# Side-chain choices in a minibinder for a MoaD family protein

The target is a MoaD family protein from Methanobacterium, one of a group of small sulfur carriers with a ubiquitin-like fold. The site in question covers part of its β-sheet, the neighbouring loops and the C-terminal tail.

Target sequence: MQKVEVKFLTRFIDITGEKTTTIEDAGDISQLIEALCEKYDETFRDVLLDEDGTVRDYLKVMVNGEDIRDLDGTETKLNDGDEIVMFQTIAGG

The binder has 87 residues and three helices.

Starting sequence: PSERERRRAEFLASAQRVLGEYWFRAYSKGRGQLSPAEEAILERLEAAMDAILRRNPGVGNFAEVPDADFDALMAAYYRFLDDLRAQ

Computed backbone of the complex, before any changes:
């Protein structure tokens, strides 16, 4: 099925203990986030998402170099071989 | 907005323009890559930013941190620039 590579930076490395991981069968970013939370633990969710379930302003989730905020947000569809990067920024929003 | 808010916003916007280029190079698939020295320099800045966020849980962006933490952010950013210049 679909295999995507997820790259973690700085704070995310501390939480996951890894720089990169592979997630299978996530059809969109929302499913990917659920898979990551199941793989690591619920603190991952609290780091990534605010109380409304939205990616925090100082964090970015990118698919193949494009910010999901410029795509379909958490409904952004994923394809086999996609590269996802999660990192923090200096300017939010 | 207050003068404090305006100055913080100006700093952050300026820093983001520079960091955006480096983050694009570091994380974009199939694009230009950073040298190992540039990666180390960027990682040090990112660690300082992370430490600030850990001290300020629930903060929506760096513009909202206490003055001491914003000063630390600026210092870390200027060191990042100095370190790059020394390359």
């Amino acid at each position: 099925m679909q295999k995507v590579e997820v790259k973690f930076l700085t704070r995310f490395i501390d939480i996951t203990g890894e720089k990169t991981t592979t997630i299978e069968d996530a059809g969109d970013i929302s499913q990917l986030i659920e898979a990551l939370c199941e793989k690591y633990d619920e603190t991952f969710r609290d780091v990534l998402l605010d109380e409304d379930g939205t990616v925090r302003d100082y964090l970015k989730v990118m698919v193949n170099g494009e910010d999901i905020r410029d795509l379909d947000g958490t409904e952004t569809k994923l394809n086999d071989g996609d590269e996802i990067v999660m990192f923090q920024t200096i300017a939010g929003g | 907005p207050s003068e404090r808010e305006r100055r913080r916003a100006e700093f952050l916007a300026s820093a983001q323009r520079v960091l955006g280029e480096y983050w694009f190079r570091a994380y974009s698939k199939g694009r230009g890559q950073l040298s190992p020295a540039e990666e180390a320099i960027l990682e040090r800045l990112e660690a300082a930013m992370d430490a600030i966020l850990r001290r300020n849980p629930g903060v929506g962006n760096f513009a909202e941190v206490p003055d001491a933490d914003f000063d630390a952010l600026m210092a870390a950013y200027y060191r990042f620039l100095d370190d790059l210049r020394a390359q």

All structures and effects on binding described here are computed predictions, not laboratory measurements.

In the starting model, binder residues Leu12, Ala15, Gln16, Leu19, Met49, Phe62 and Leu73 gather around Ile90 in the target's tail, while binder Trp23 and Tyr27 rest against the sheet. Each candidate is made from, and compared with, the parent sequence, meaning the best design so far.

## 1. E46D and L73M

With E46D and L73M, affinity for the target is predicted to decrease. In the parent, binder Glu46 in helix 2 lies against target Thr10, and binder Leu73 in helix 3 meets target Ile90. The candidate has no reliable pose. Aspartate is shorter and less suited to a helix, and methionine is more flexible than leucine, so either mutation could be responsible. Neither is kept.

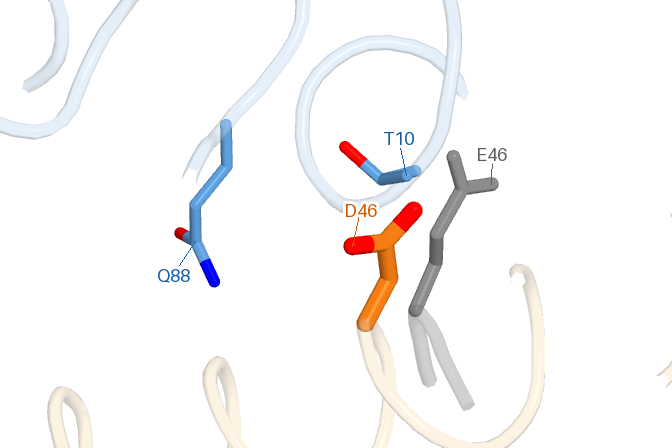
E46D, with the old side chain in gray, the new one in orange and target Thr10 and Gln88 in blue. Each close-up shows one of several predicted models, with close polar atoms joined by dashes; the text goes by what most predictions agree on, which may be fewer bonds.

## 2. Y27F

The expected effect of Y27F is that binding gets neither stronger nor weaker. Binder Tyr27, in helix 1, rests on target Leu9 and Val85. Phenylalanine keeps both contacts and adds target Phe87, which suggests that this nonpolar patch needs the ring more than the hydroxyl. The parent sequence is unchanged.

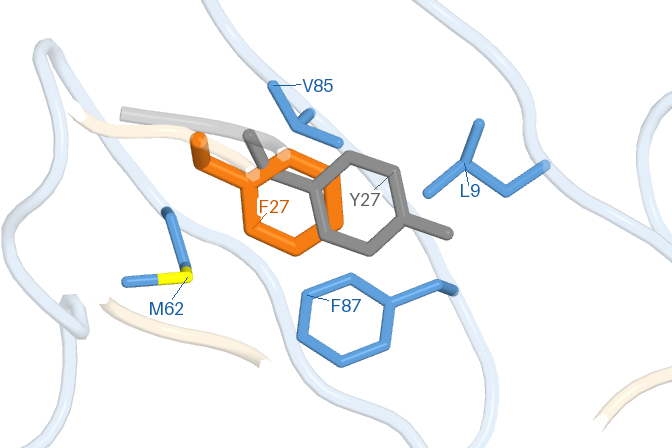
Y27F beside target Leu9, Met62, Val85 and Phe87.

## 3. M49R

Predicted binding strength for the M49R candidate is lower than for the parent sequence. Binder Met49 reaches from helix 2 to target Ile90, and with arginine there the complex cannot be modelled with confidence. A charge is probably costly to bury among the nonpolar side chains around the isoleucine. Methionine stays.

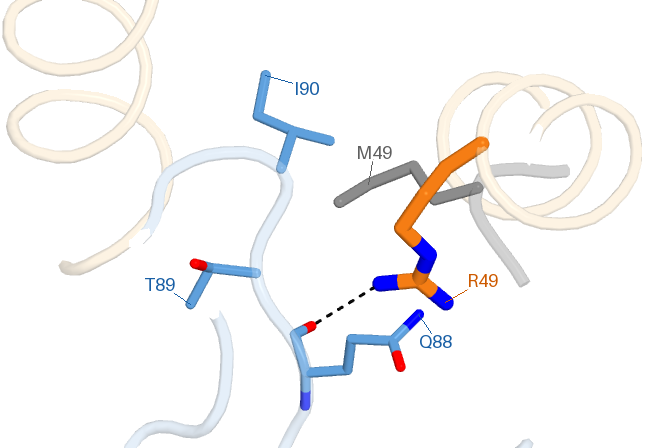
M49R with target Gln88, Thr89 and Ile90.

## 4. Q16W

With Q16W, affinity is expected to fall. Binder Gln16, in helix 1, touches target Ile90 and Ala91 and forms a hydrogen bond to the Ala91 backbone. No dependable pose emerges for tryptophan, whose bulky ring may crowd the tail and fail to reproduce that bond. The mutation is dropped.

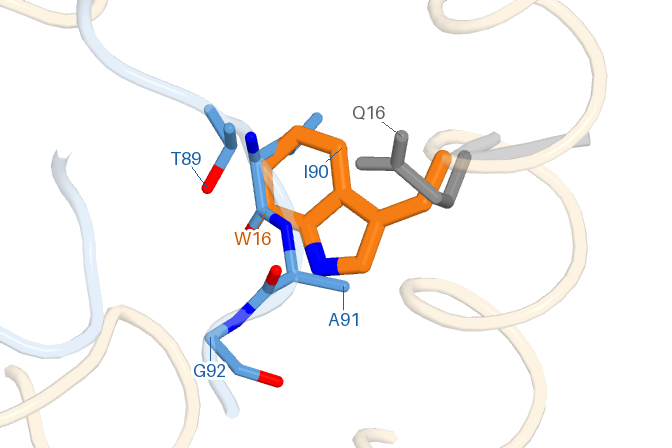
Q16W laid onto the parent's pose, with target Thr89, Ile90, Ala91 and Gly92.

## 5. L19F

The predicted effect of L19F is that binding stays about the same. Binder Leu19, in helix 1, contacts target Ile90, and phenylalanine reaches target Thr89 as well. Binder Gln16 gains a hydrogen bond to that threonine, but binder Trp23 loses touch with it and binder Tyr27 leaves target Val85. Gains and losses appear to cancel, and leucine is retained.

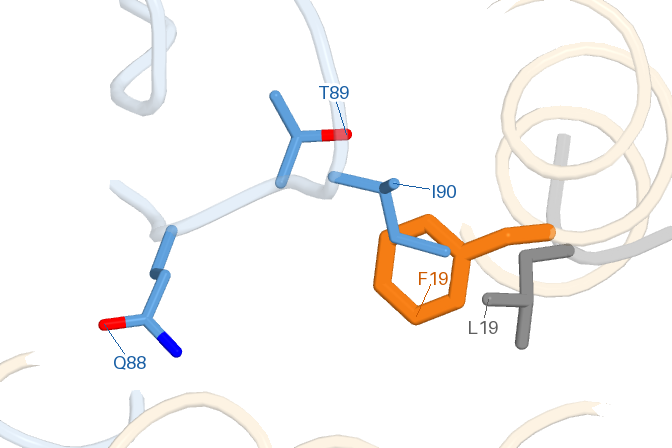
L19F near target Gln88, Thr89 and Ile90.

## 6. R54Y

Modelled binding strength for R54Y is level with the parent sequence. Neither arginine nor tyrosine at this helix 2 position makes steady contact with the target. The pose nevertheless shifts: binder Asp50 replaces Glu46 against target Thr10, binder Ala15 leaves target Ile90, and binder Gln16 loses its hydrogen bond to target Ala91. The rearrangement brings no net advantage, so arginine stays.

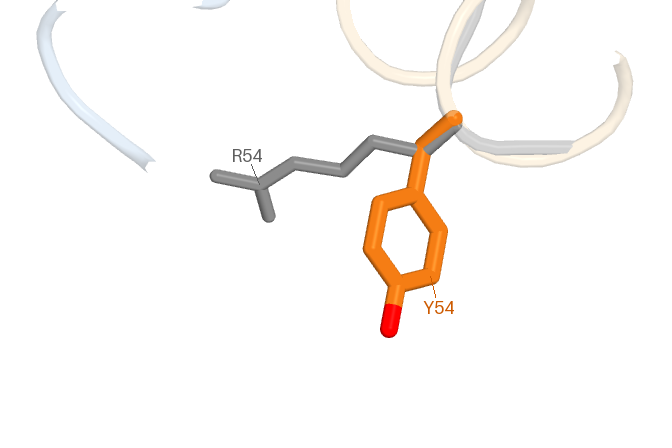
R54Y with the parent binder laid onto the new pose and no target residue close enough to draw.

## 7. E46P and L73M

With E46P and L73M, affinity is predicted to drop. The parent's contacts from these positions, to target Thr10 and Ile90 respectively, cannot be followed because the candidate's placement is uncertain. Proline lacks an amide hydrogen and may disrupt helix 2. However, L73M is also present in candidate 1 and could account for both results. The pair is discarded.

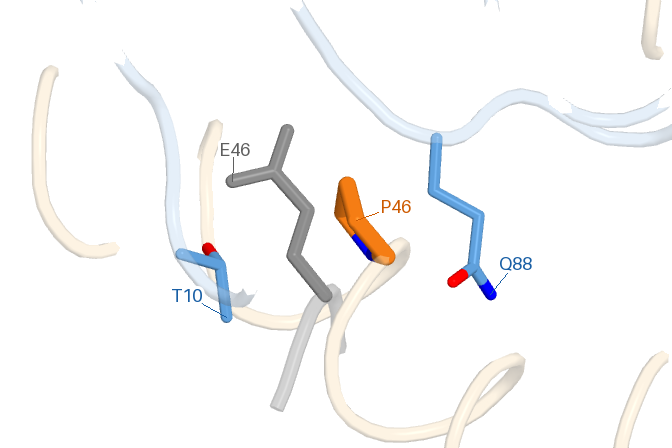
E46P beside target Thr10 and Gln88.

## 8. N61P

The predicted effect of N61P is that binding gets much stronger. Binder Asn61, in the loop between helices 2 and 3, only grazes target Tyr58, whereas proline sits against it. Elsewhere, binder Leu12 reaches target Ala91, and binder Tyr27 forms a backbone-to-backbone hydrogen bond with target Gly65. Binder Asp50 takes over from Glu46 at target Thr10, and binder Leu53 leaves target Tyr58.

Proline packs well against aromatic rings and restricts its own backbone, so it plausibly both improves the contact and steadies the loop. This candidate becomes the parent sequence.

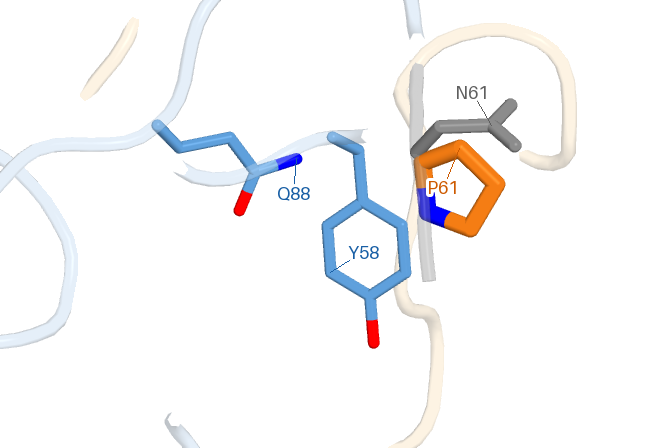
N61P with the previous binder laid onto the new pose, beside target Tyr58 and Gln88.

## 9. R54Q

Computed binding strength for R54Q is about equal to that of the parent sequence. In the new parent, binder Arg54 forms a salt bridge with target Asp14. Glutamine substitutes a hydrogen bond and packing against the same residue, while the backbone bond between binder Tyr27 and target Gly65 disappears. A neutral polar partner seems adequate here but no better, so arginine remains.

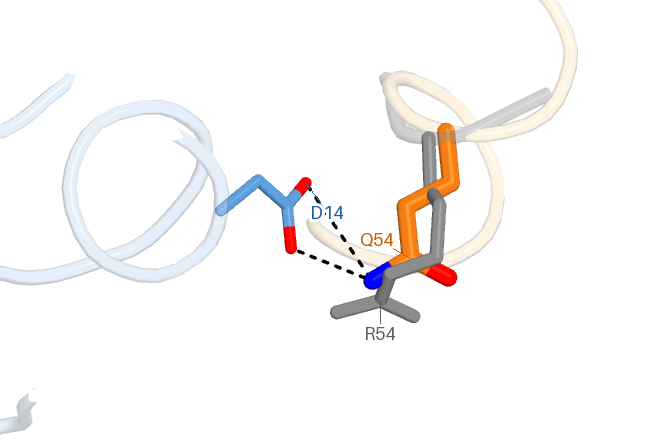
R54Q with target Asp14.

## 10. G60N

With G60N, affinity is expected to decrease sharply. The backbone of binder Gly60, next to the new proline, forms hydrogen bonds to target Arg11 and Gln88. The asparagine candidate yields no trustworthy pose. The loop may depend on glycine's small size or unusual backbone freedom to approach so closely, and glycine is kept.

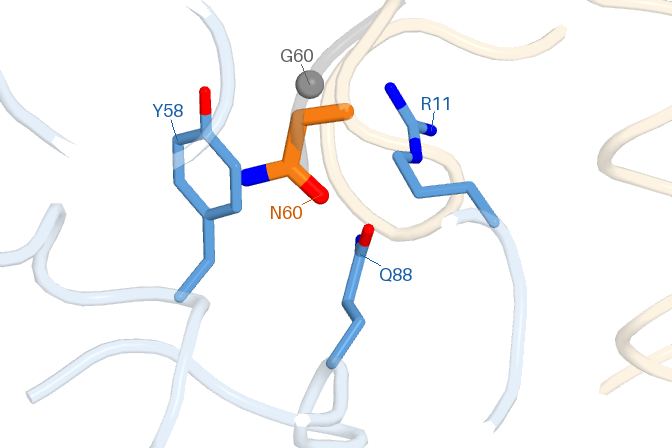
G60N laid onto the parent's pose, with target Arg11, Tyr58 and Gln88.

## 11. W23I and F62S

The modelled effect of W23I with F62S is that binding gets much weaker. Binder Trp23 in helix 1 covers target Phe87, Thr89 and Ile90, while binder loop residue Phe62 meets target Gln88, Thr89 and Ile90. Without the two rings, the binder cannot be placed reliably. Much of the enclosure around the tail is probably gone, although the loss cannot be divided between the mutations. Both are rejected.

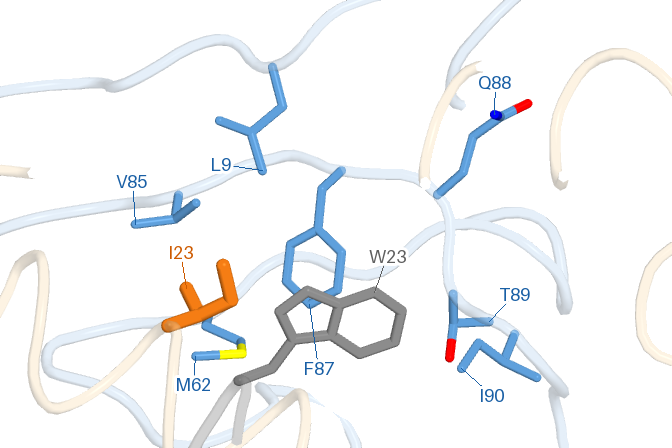
W23I with nearby target residues, including Phe87, Thr89 and Ile90.

## 12. L19R

Predicted binding strength for L19R is below that of the parent sequence. Arginine still touches target Ile90, but binder Trp23 trades target Thr89 for Leu9, and binder Tyr27 loses both its contact with target Val85 and its backbone bond to target Gly65. Since phenylalanine is tolerated here in candidate 5, charge is a likelier problem than bulk. Leucine stays.

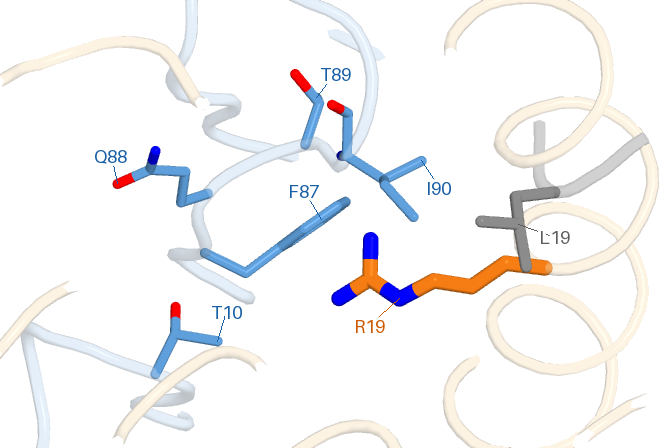
L19R with target Thr10 and the stretch from Phe87 to Ile90.

## 13. F24N and D50A

With F24N and D50A, affinity is predicted to increase. In helix 1, binder Phe24 lies against target Gly65, whereas asparagine only brushes target Met62. In helix 2, binder Asp50 packs against target Thr10 and bonds to its backbone, whereas alanine keeps just the packing.

These contacts do not explain the gain. Alanine may stabilize the helix or avoid the cost of partly burying a charge, but neither mutation is tested alone. Both join N61P in the parent sequence.

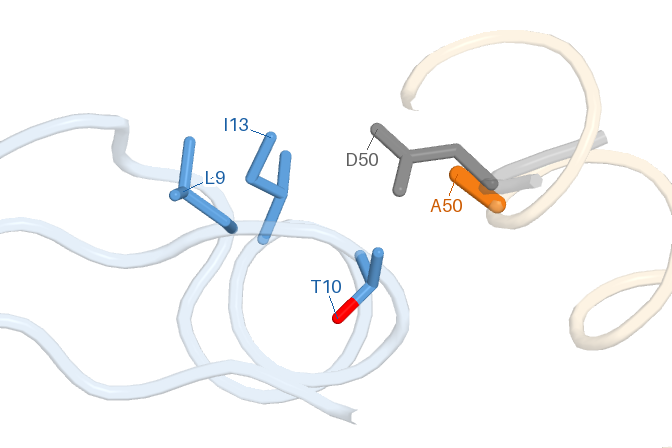
D50A beside target Leu9, Thr10 and Ile13.

## 14. S28N and P57W

The expected effect of S28N with P57W is that binding gets far weaker. Binder Ser28, just after helix 1, skims target Asn64 and Gly65, and asparagine settles against that glycine. At binder position 57, in the loop after helix 2, proline and tryptophan alike scarcely reach target Arg11. Such small contact changes leave the large loss unexplained, though either mutation might alter the preferred shape of its loop. Neither is carried forward.

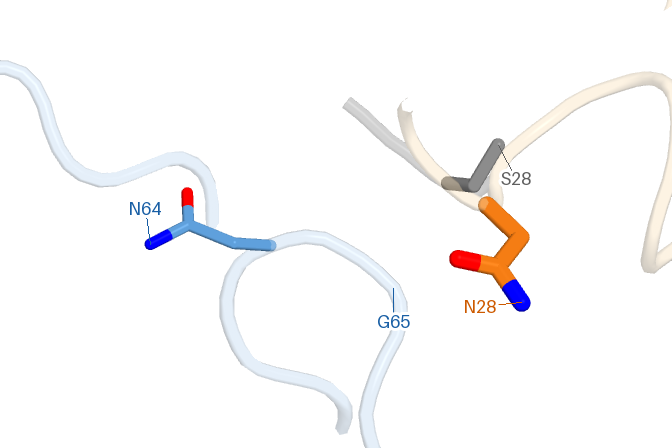
S28N near target Asn64 and Gly65.

## 15. K29T and V59D

Computed binding strength for the K29T and V59D candidate is lower than for the parent sequence. Binder loop residue Lys29 lies against target Asn64 and Glu83, while the shorter threonine makes only slight contact with target Gly65. In the loop after helix 2, the backbone of binder Val59 bonds to target Arg11. Aspartate instead contacts target Val47, and the bond to the arginine passes to binder Gly58. Either the lost reach of lysine or the rearranged loop could be at fault, and the parent stands.

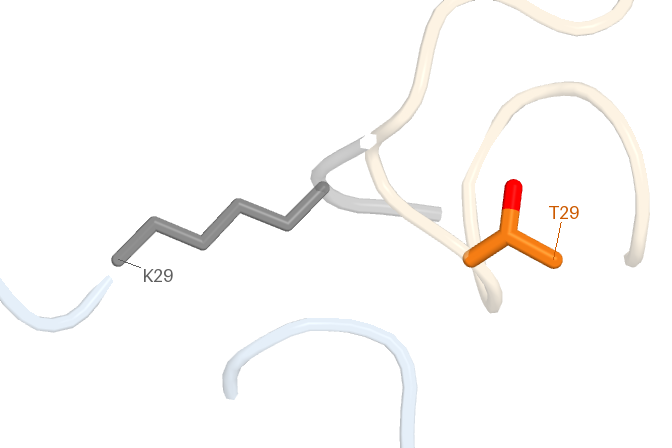
K29T with the parent binder laid onto the new pose and no target residue near enough to show.

## 16. G60V

With G60V, affinity is expected to decline. Valine preserves the backbone hydrogen bonds to target Arg11 and Gln88 and touches target Tyr58, but binder Pro61 loses its own contact with that ring. Together with G60N, this suggests that a side chain at binder position 60, polar or nonpolar, disturbs the seating of the loop. Glycine is retained.

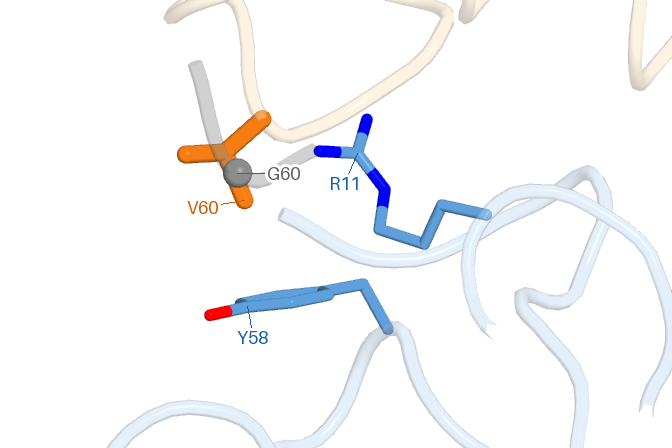
G60V with target Arg11 and Tyr58.

## 17. S28G

The predicted effect of S28G is that binding gets stronger. Binder position 28 remains peripheral, exchanging faint contacts with target Asn64 and Gly65 for faint ones with target Met62 and Gly65. The larger change is in its neighbour. Binder Lys29 leaves target Asn64 and Glu83, forms a backbone-to-backbone hydrogen bond with target Gly65, and gains packing and a salt bridge with target Glu66.

Glycine probably permits a turn that brings the lysine to these partners. S28G enters the parent sequence.

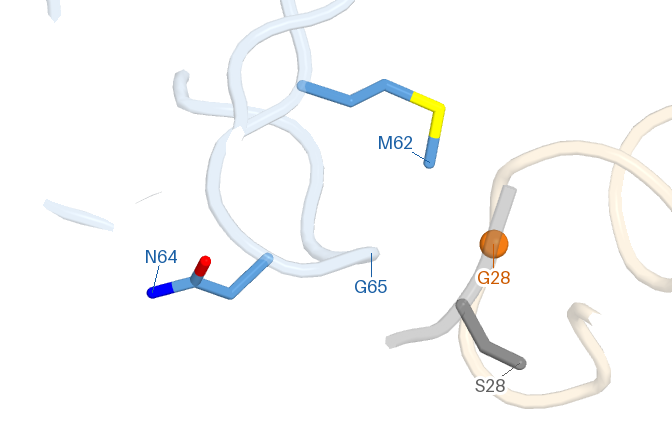
S28G beside target Met62, Asn64 and Gly65.

## 18. L12A and R54K

Modelled binding strength for the L12A and R54K candidate is lower than for the parent sequence. Binder Leu12, in helix 1, touches target Ile90 and Ala91, but alanine reaches only the latter. Binder Phe11 gains contact with target Ile90 as binder Trp23 loses it, and binder Gln16 gives up its bond to the target's Ala91 backbone. Lysine preserves arginine's packing and salt bridge with target Asp14. The contacts therefore point toward L12A, although its effect is not isolated. Neither mutation is kept.

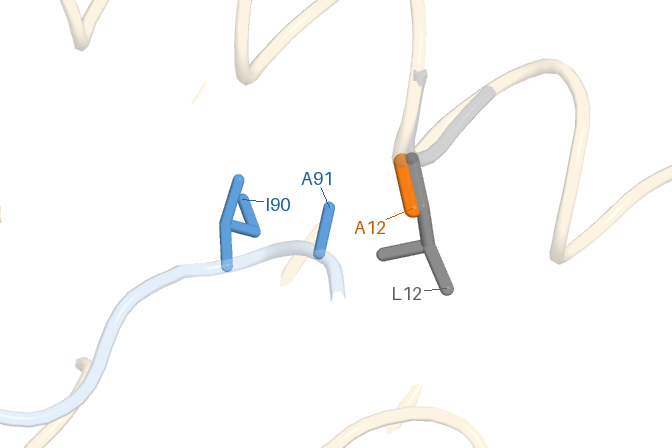
L12A with target Ile90 and Ala91.

## The resulting design

The best design is candidate 17, which carries F24N, S28G, D50A and N61P. It is predicted to bind far better than the starting sequence, and its interface is modelled with confidence.

Final sequence: PSERERRRAEFLASAQRVLGEYWNRAYGKGRGQLSPAEEAILERLEAAMAAILRRNPGVGPFAEVPDADFDALMAAYYRFLDDLRAQ

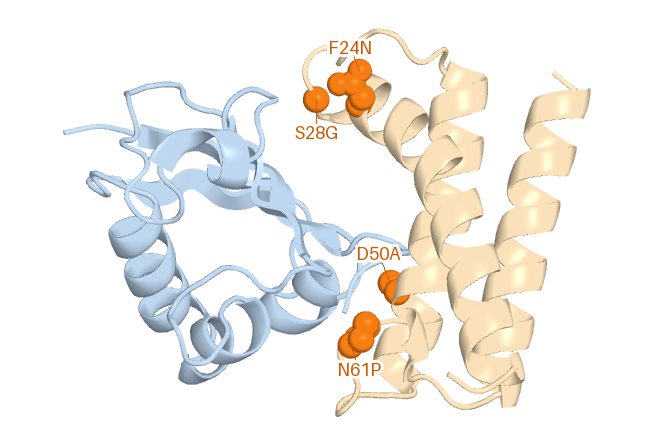
The final complex, with the target in pale blue, the binder in pale orange and the side chains that differ from the start as orange spheres.

## What this target wants from a binder

The predictions favor a nonpolar pocket around target Ile90, built from binder Leu12, Ala15, Leu19, Trp23, Met49, Phe62 and Leu73, with binder Gln16 bonding to the tail's backbone. Phenylalanine is acceptable at binder position 19, and either tyrosine or phenylalanine at 27 can cover target Leu9, Val85 and Phe87.

Around this pocket, they favor loops that fit closely. Binder Val59 and Gly60 offer their backbones to target Arg11, the glycine also bonds to target Gln88, and binder Pro61 rests on target Tyr58 and Gly93. Glycine is preferred at binder position 28, beside Lys29, which pairs with target Glu66, while binder Arg31 pairs with target Glu83. Binder Asn24 and Ala50 are favored as a pair, and either arginine or glutamine at binder position 54 suits target Asp14.

The predictions disfavor arginine at binder pocket positions 19 and 49, tryptophan at 16, and asparagine or valine at 60. Combined mutations also argue against removing the rings at 23 and 62 together and, less directly, against shortening the binder's Leu12.